Tuning an antibody Fv against a nucleotidyl transferase domain protein

A glutamate flanked by isoleucines and lysines on a helix is the most distinctive residue of this site on the target, a polymerase nucleotidyl transferase domain-containing protein. The site also offers a cluster of aspartates and several hydrophobic patches. Every structure here, like every gain, loss and neutral result, is computed rather than measured.

Target sequence: MVKVKIAEAIKFFENCLKEKGLKVSKIILFGSHSTGKATIDSDVDILIISQDFKNKDIFERARLTKEAEINTIKKFRVPLDIITLTSEEFESGKSLITEFARKGKVMYAA

Starting Fv: VH: QVQLQESGPGLVKPSQTLSLTCSFSGFSRPIPVMSVGWIRQPSGKGLEWLAHIGPIGLTFYNPSLKSRLTISKDTSKNQVSLKITSVTAADTAVYFCARIRQTPLFFKSWGQGTLVTVSS VL: DIQMTQSTSSLSASVGDRVTITCRASQSITYQNNWYQQKPGKAVKLLIYWAPINNSGVPSRFSGSGSGTDYTLTISSLQQEDFATYFCQQGSSYPATFGQGTKLEIK

A model of the two together, with the target as the first chain:
């Protein structure tokens, strides 16, 4: 089973984000790795919620997470797929995101 | 495994609206959280990103097409649609949809493409 | 817009050769260069993303490198199935842009 490796990869990723000064509110694992039916080619689908993404476009947000992502991929050899949201974007009444967060595993909450 | 399939009209007359649909199969309903984009390739030419739509429904358009584009999701049908208004021969191309990663922007998995010819 | 330039439009090579395809961005893209493979009749395939990272299932003979404005795709020992057209693409800013492609042909 790969679940322990995935949890360790996400914890390492969280720590890398925090070492770079990102204030992480929540990290949610969703998709096939959250249901236990991932294949070897499945991405690790991760939602990051942080207020540091406020007033930043998606490219500026990628710059805040890129080193953590690269370091995690190098160490654990798992492909990540990252969605970056502010608390307001997460709470904006987009019921689909909230539903997927409810079905996902909260891996970290501040 | 998500599989993508483009559907389009094949032939469109100049000045009409080109409508394209990207359909998804291979797992249940993840499309609301997927980012999906459209890329085209005119014959013998390179690839041009047109538009994409993200997980909360935000849309992004190539400014070179100056608001002729509309992208939308229909989550009940597991579809993403692209419309291009006022077409000319310059819009003749193979059109691809793709699942994308927004940050950084890259195109993870692509459909096979559908040819659209704009001709009188 | 950031222009991506592949200076070579066509390249001839033999099976077993080491092949390098280059791409230059008109301004720094901070490792946000990606590589794609296109064969007739097949879906376009992501090979390399974020400059050096191989997509899942991509053979190790493919590698990406580069920084700033200059990026390369290397095929260390060319195989029969590698004859295709290769595109670079920047994901650093809108609009996303592609190089015009390098067609790799059998010698």

Numbering runs sequentially along each chain, not by an antibody scheme, and binder residues are marked heavy or light. Initially, heavy CDR-H1 and CDR-H2 cover target Leu96, Ile97 and Phe100, while light Trp50 lies against the helix bearing that glutamate, target Glu69. Each design is compared with the baseline, meaning the best design so far.

Heavy p.Val33Ile/p.Ile56Val is predicted to leave binding about the same. In CDR-H1, heavy Ile33 covers target Ile97 and Phe100 just as valine does, while in CDR-H2 the shorter heavy Val56 only grazes target Ile97. Neither mutation finds a new partner, and the starting Fv remains the baseline.

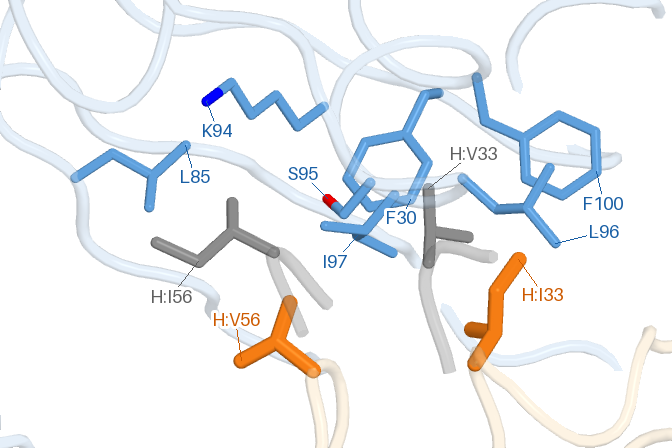
Heavy p.Val33Ile/p.Ile56Val, with old side chains in gray, new ones in orange and target residues, including Leu96, Ile97 and Phe100, in blue. Throughout, dashed lines are the polar contacts of just the one model drawn; the text counts only contacts that most of the models share.

Heavy p.Pro32Ala/p.Gln102Asn has no appreciable predicted effect. Alanine in CDR-H1 keeps target Leu96 but gives up Phe100, whereas asparagine in CDR-H3 rests against target Ile58, which glutamine hardly reaches. Heavy Arg101 also picks up a salt bridge to target Asp81. These changes may offset each other, and neither mutation is kept.

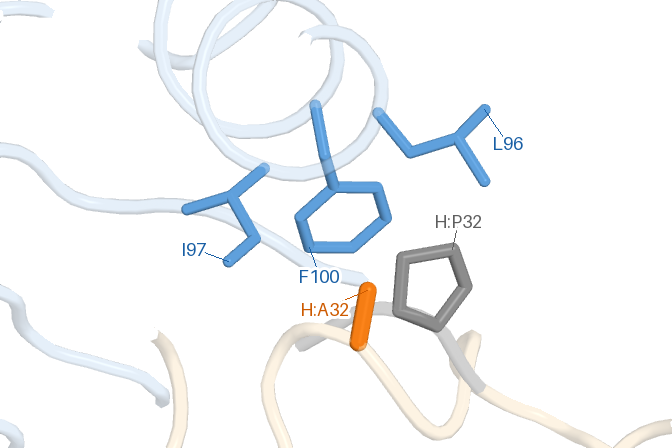
Heavy p.Pro32Ala beside target Leu96, Ile97 and Phe100.

Heavy p.Pro104Leu, in CDR-H3, gives a large predicted gain in binding. The proline merely brushes target Ala62, but leucine lies across target Lys66, Glu69 and Ile70. The pose shifts too, and heavy Arg101 trades its salt bridge with target Glu69 for bridges to Asp43 and Asp81. Leucine probably helps by burying the isoleucine and the aliphatic stems of its charged neighbors, although removing proline's backbone constraint could also let the loop settle. This design becomes the baseline.

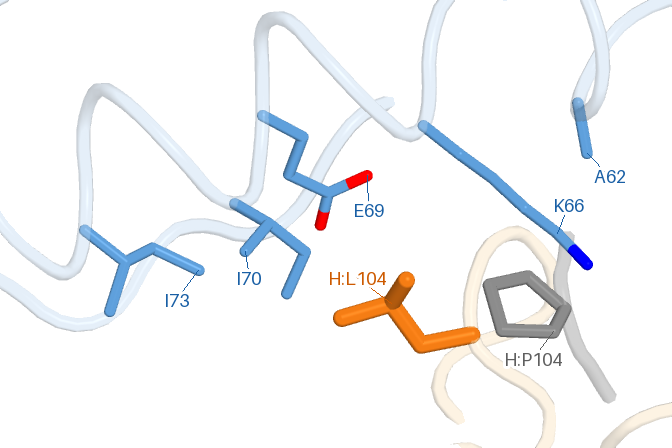
Heavy p.Pro104Leu with target Ala62, Lys66, Glu69, Ile70 and Ile73.

With heavy p.Pro32Val, predicted binding is essentially unchanged. Valine touches the same target residues as proline, Leu96 and Ile97, suggesting that either small hydrophobic side chain serves this patch. The baseline keeps proline.

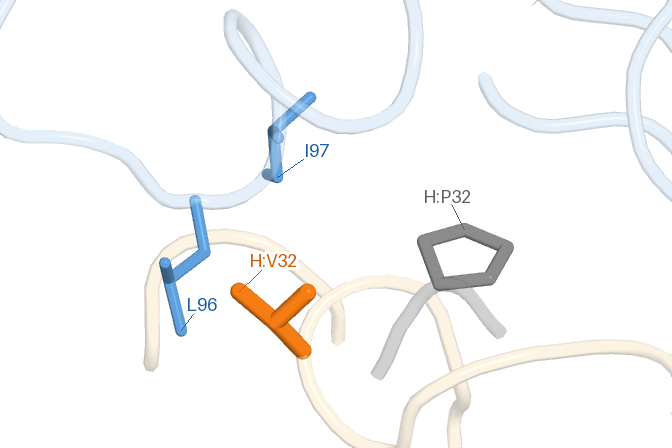
Heavy p.Pro32Val near target Leu96 and Ile97, with the old binder laid onto the new pose.

Heavy p.Pro32Leu/p.Ile56Asp is predicted to destabilize the complex. Heavy Leu32 holds target Leu96 but loses Ile97. Heavy Ile56 sits against target Leu85, Glu89 and Ile97 in the baseline, and its aspartate replacement finds no lasting contact. A carboxylate is a plausible mismatch for a greasy patch bordered by glutamate, though this pair alone cannot assign the blame. Both mutations are dropped.

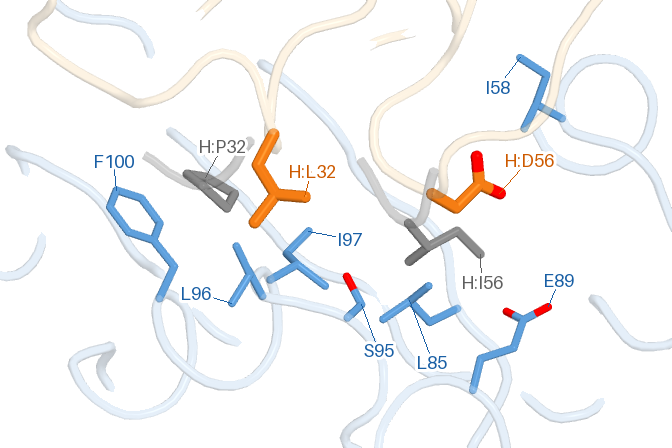
Heavy p.Pro32Leu/p.Ile56Asp among target Leu85, Glu89, Leu96 and Ile97.

Light p.Ser92Ala, in CDR-L3, is predicted to be neutral. Serine and alanine both make only glancing contact with target Lys66, so the hydroxyl appears to contribute little to the interface. The baseline stands.

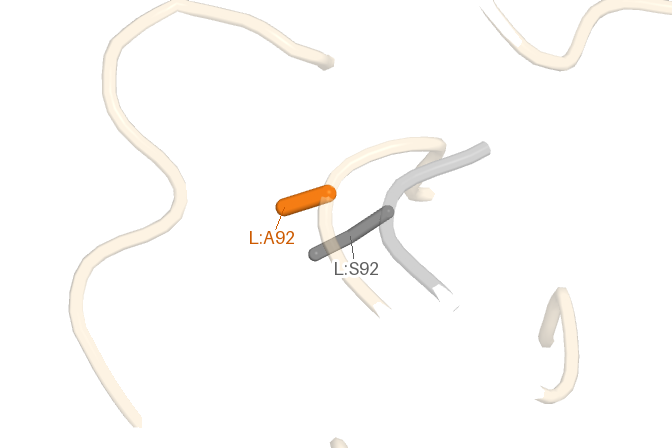
Light p.Ser92Ala, with no target residue close enough to be drawn.

Heavy p.Gln102Ile/p.Thr103Ile, at adjacent CDR-H3 positions, is predicted to diminish binding. Heavy position 102 meets target Ile58 either way. Heavy Ile103 retains target Ile82 and adds Ala62 and Lys66, but cannot make threonine's hydrogen bond to target Glu69. The extra packing may not repay the cost of taking a partner from that carboxylate, though neither mutation is tested alone. The pair is discarded.

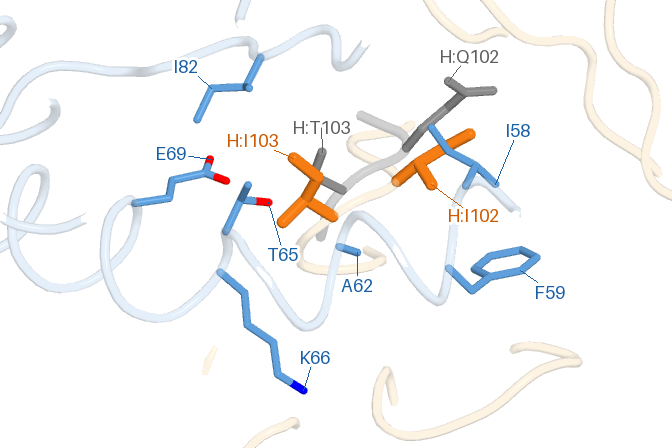
Heavy p.Gln102Ile/p.Thr103Ile with target Ile58, Ala62, Lys66, Glu69 and Ile82.

Heavy p.Arg101Asn, also in CDR-H3, is predicted to boost binding. Arginine's salt bridges to target Asp43 and Asp81 give way to hydrogen bonds with target Glu69 and the backbone of target Leu80. Heavy Lys108 takes over from heavy Arg99 at target Asp81, while light Tyr49 reaches target Ile73 and light Ser56 hydrogen bonds to target Asp41. A compact amide seems to fit this spot better than a long cation, perhaps because other basic residues can serve the aspartates. The mutation joins the baseline.

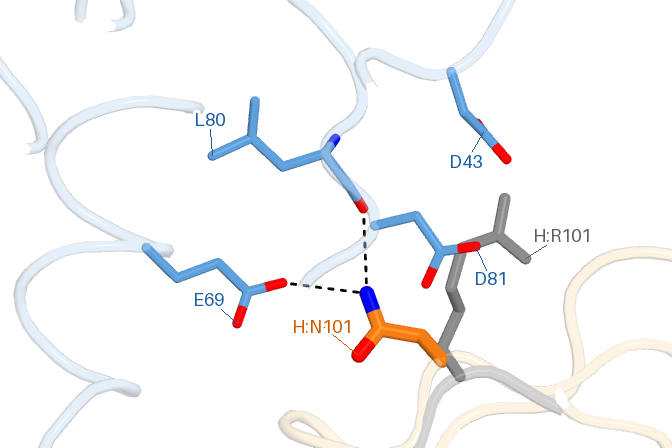
Heavy p.Arg101Asn with target Asp43, Glu69, Leu80 and Asp81.

Light p.Gln32Asn/p.Tyr94Ser brings neither a predicted gain nor a loss. Shortening light Gln32 in CDR-L1 removes its hydrogen bond to target Lys66, while serine in CDR-L3 still touches target Phe59 as tyrosine does. Neither that bond nor the aromatic ring looks essential, although new contacts from heavy Arg29 to target Asp45 and Asp81 could be compensating. The baseline is unchanged.

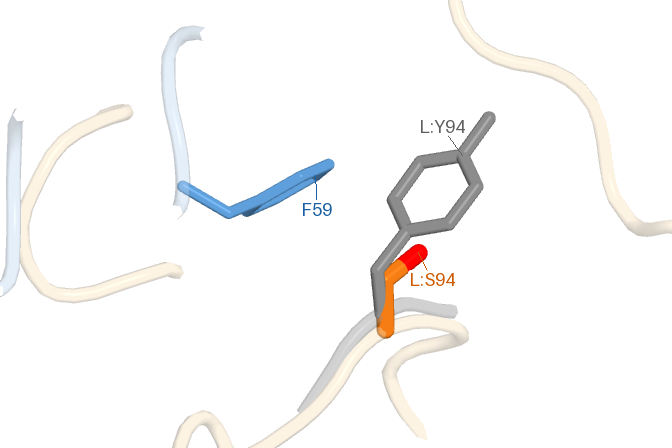
Light p.Tyr94Ser next to target Phe59.

Heavy p.Ile56Gly/light p.Ile53Tyr produces a large predicted loss of binding. Glycine abandons target Leu85 and scarcely reaches Ile97. In CDR-L2, tyrosine keeps isoleucine's contacts with target Ile73 and Lys74 and adds Arg77, while elsewhere heavy Thr103 leaves target Ile82. Stripping the hydrophobic side chain from heavy position 56 is a likely cause, consistent with the aspartate design, but the bulky tyrosine may share responsibility. Neither is carried forward.

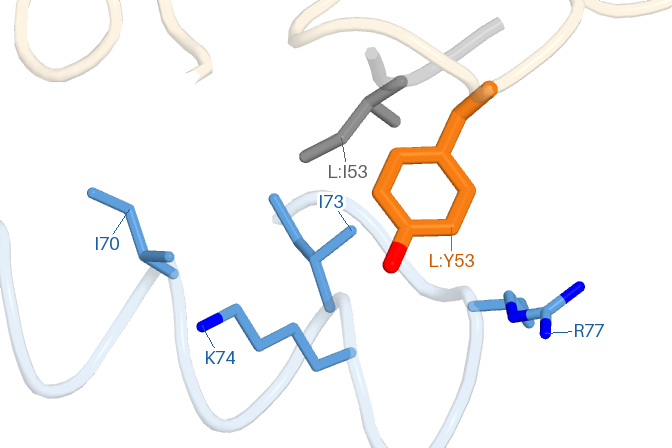
Light p.Ile53Tyr alongside target Ile70, Ile73, Lys74 and Arg77.

Heavy p.Asn101Tyr is predicted to destabilize the complex. Tyrosine hydrogen bonds to target Asp43 and spreads over Pro79, Leu80 and Asp81, but asparagine's bonds to target Glu69 and the Leu80 backbone disappear. The salt bridge from heavy Lys108 to target Asp81 also goes, as heavy Arg99 gains bridges. Together with the arginine result, this suggests that well-placed hydrogen bonds matter more here than side chain size. Asparagine stays.

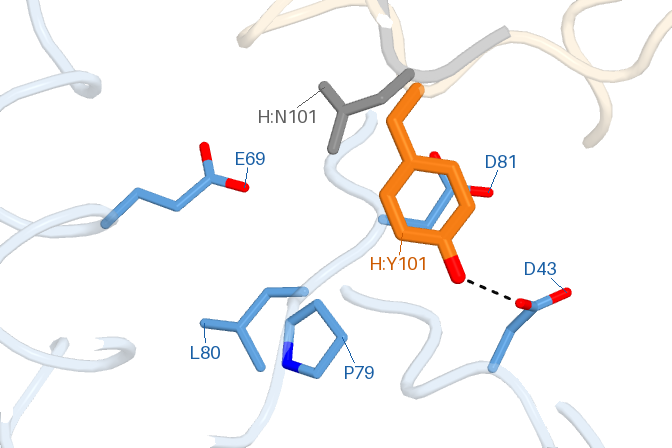
Heavy p.Asn101Tyr with target Asp43, Glu69, Pro79, Leu80 and Asp81.

Heavy p.Phe60Thr, in CDR-H2, makes little difference to predicted binding. Phenylalanine spans target Ile58 and Phe59, whereas threonine reaches only Phe59. The ring therefore seems dispensable, but with nothing gained the baseline retains it.

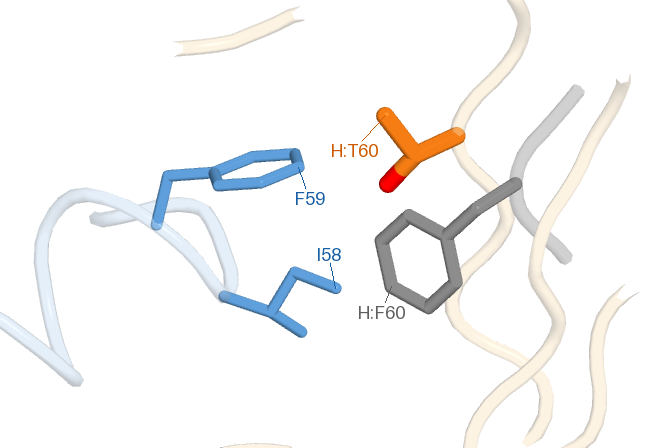
Heavy p.Phe60Thr beside target Ile58 and Phe59.

Heavy p.Leu58Glu/light p.Pro52Asp is predicted to stabilize the complex. Neither original residue has a persistent partner on the target. Light Asp52, in CDR-L2, now forms a salt bridge with target Lys74, while heavy Glu58, in CDR-H2, only skims target Ile58. Heavy Leu104 slips off target Lys66. The new charge pair is the most visible explanation, but the mutations are not tested separately, and both enter the baseline.

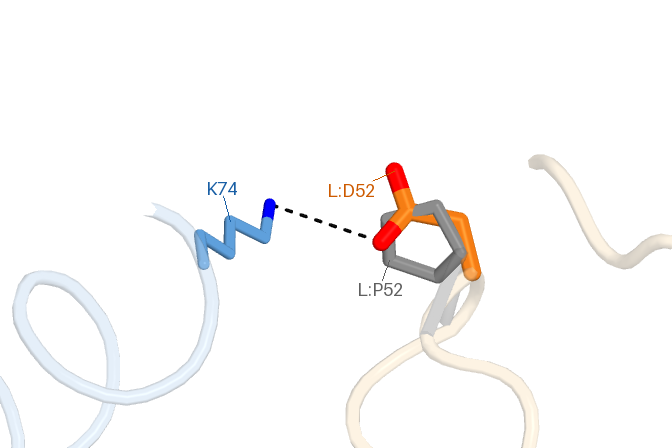
Light p.Pro52Asp and target Lys74.

Light p.Tyr94Lys leaves predicted binding level with the baseline. Lysine leans on target Phe59 in place of tyrosine, presumably through its methylene groups, and heavy His52 joins it there. As with serine, this CDR-L3 position appears tolerant. The mutation is not adopted.

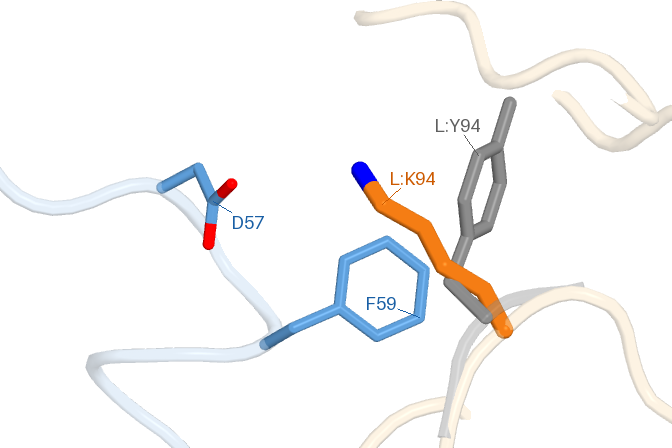
Light p.Tyr94Lys near target Asp57 and Phe59.

Heavy p.Pro32Leu, now on its own, is predicted to be neutral and is not retained. Leucine touches target Leu96 and Ile97, where proline in this baseline touches only Leu96. Although the background differs, this points toward the aspartate as the trouble in the earlier heavy p.Pro32Leu/p.Ile56Asp design.

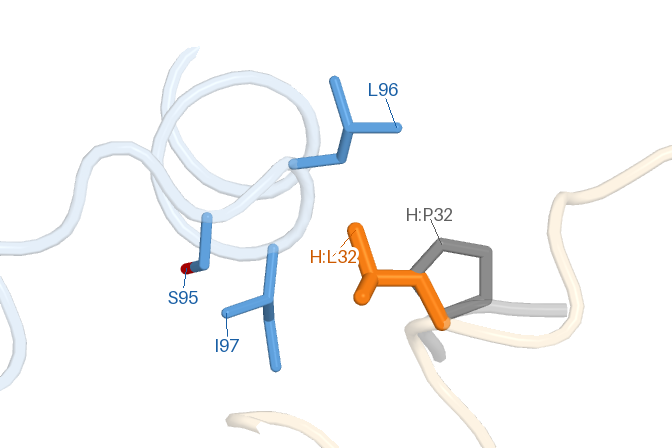
Heavy p.Pro32Leu with target Ser95, Leu96 and Ile97.

For heavy p.Ile56Leu, the predicted stability of the complex hardly moves. Both isomers contact target Leu85 and Glu89, with leucine exchanging Ser95 for Ile97. The patch seems to want aliphatic bulk without caring much about branching. Isoleucine remains in the baseline.

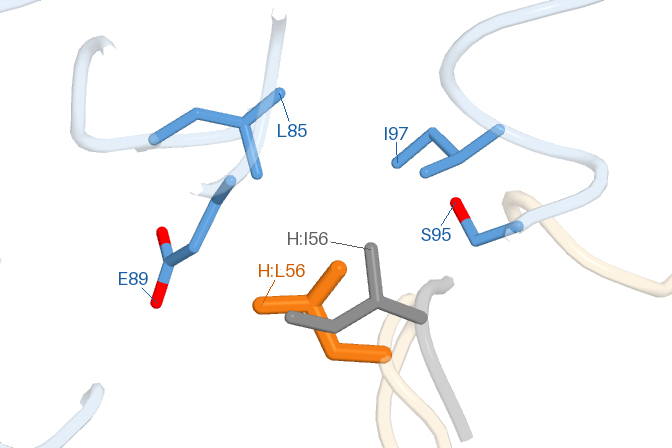
Heavy p.Ile56Leu among target Leu85, Glu89, Ser95 and Ile97.

The combination heavy p.Ile56Leu/light p.Tyr94Lys yields no clear predicted change. Leucine again swaps target Ser95 for Ile97, and lysine keeps target Phe59 while adding a salt bridge to target Asp57. The contacts do not explain why that bridge brings no benefit. The baseline stays as it is.

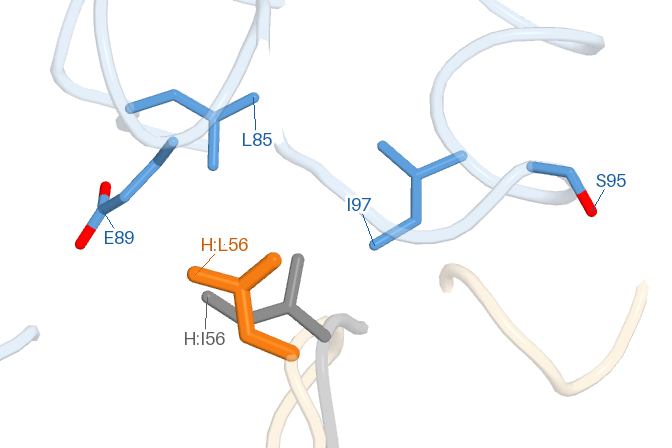
Heavy p.Ile56Leu in the paired design, with target Leu85, Glu89, Ser95 and Ile97.

Heavy p.Phe60Leu/p.Leu104Gly is predicted to diminish binding. Heavy position 60 moves from target Ile58 to Asp57 and Phe59. At heavy position 104, leucine's packing against target Glu69 and Ile70 dwindles to a faint touch on Glu69. Since heavy position 60 tolerates threonine, and introducing heavy Leu104 alone gives a large predicted gain, glycine is the likelier culprit. Both mutations are left behind.

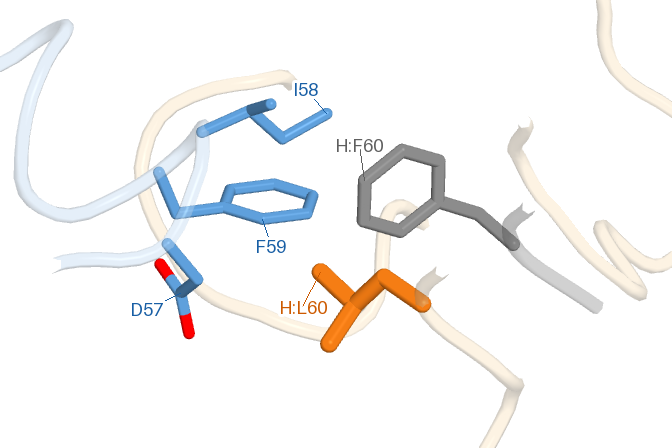
Heavy p.Phe60Leu with target Asp57, Ile58 and Phe59.

The best design overall carries heavy p.Leu58Glu/p.Arg101Asn/p.Pro104Leu and light p.Pro52Asp. It shows a large predicted gain over the starting Fv, and its interface is modelled with confidence.

Final Fv: VH: QVQLQESGPGLVKPSQTLSLTCSFSGFSRPIPVMSVGWIRQPSGKGLEWLAHIGPIGETFYNPSLKSRLTISKDTSKNQVSLKITSVTAADTAVYFCARINQTLLFFKSWGQGTLVTVSS VL: DIQMTQSTSSLSASVGDRVTITCRASQSITYQNNWYQQKPGKAVKLLIYWADINNSGVPSRFSGSGSGTDYTLTISSLQQEDFATYFCQQGSSYPATFGQGTKLEIK

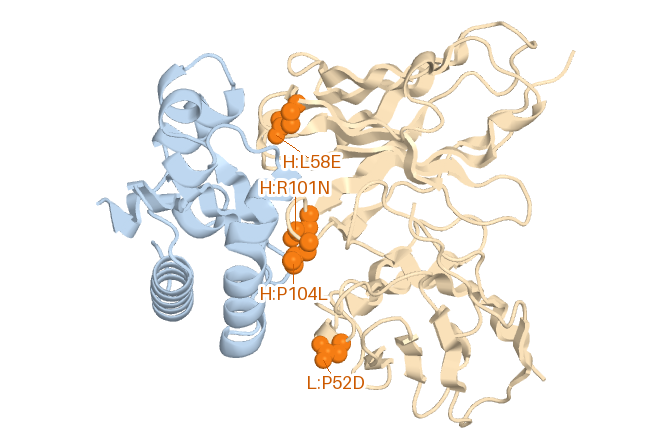
The whole final complex, with the target in pale blue, the binder in pale orange and side chains that differ from the start as orange spheres.

Against this target, the predictions favor a CDR-H3 that combines packing and hydrogen bonding around target Glu69. That means leucine at heavy 104 to cover the helix at target Ile70, a short amide at heavy 101 to bond with target Glu69 and the Leu80 backbone, and probably threonine's hydroxyl at heavy 103. Heavy 56 does best with an aliphatic side chain facing target Leu85. Complementary charges surround this core: heavy Arg29, Arg99 and Lys108 meet the target aspartates, and light Asp52, favored together with heavy Glu58, meets target Lys74.

Heavy 32, heavy 60 and light 94 accept substitutions with little predicted effect. The choices to avoid are arginine or tyrosine at heavy 101 and, on the less certain evidence of paired mutations, glycine at heavy 104, isoleucine at heavy 103, and aspartate or glycine at heavy 56.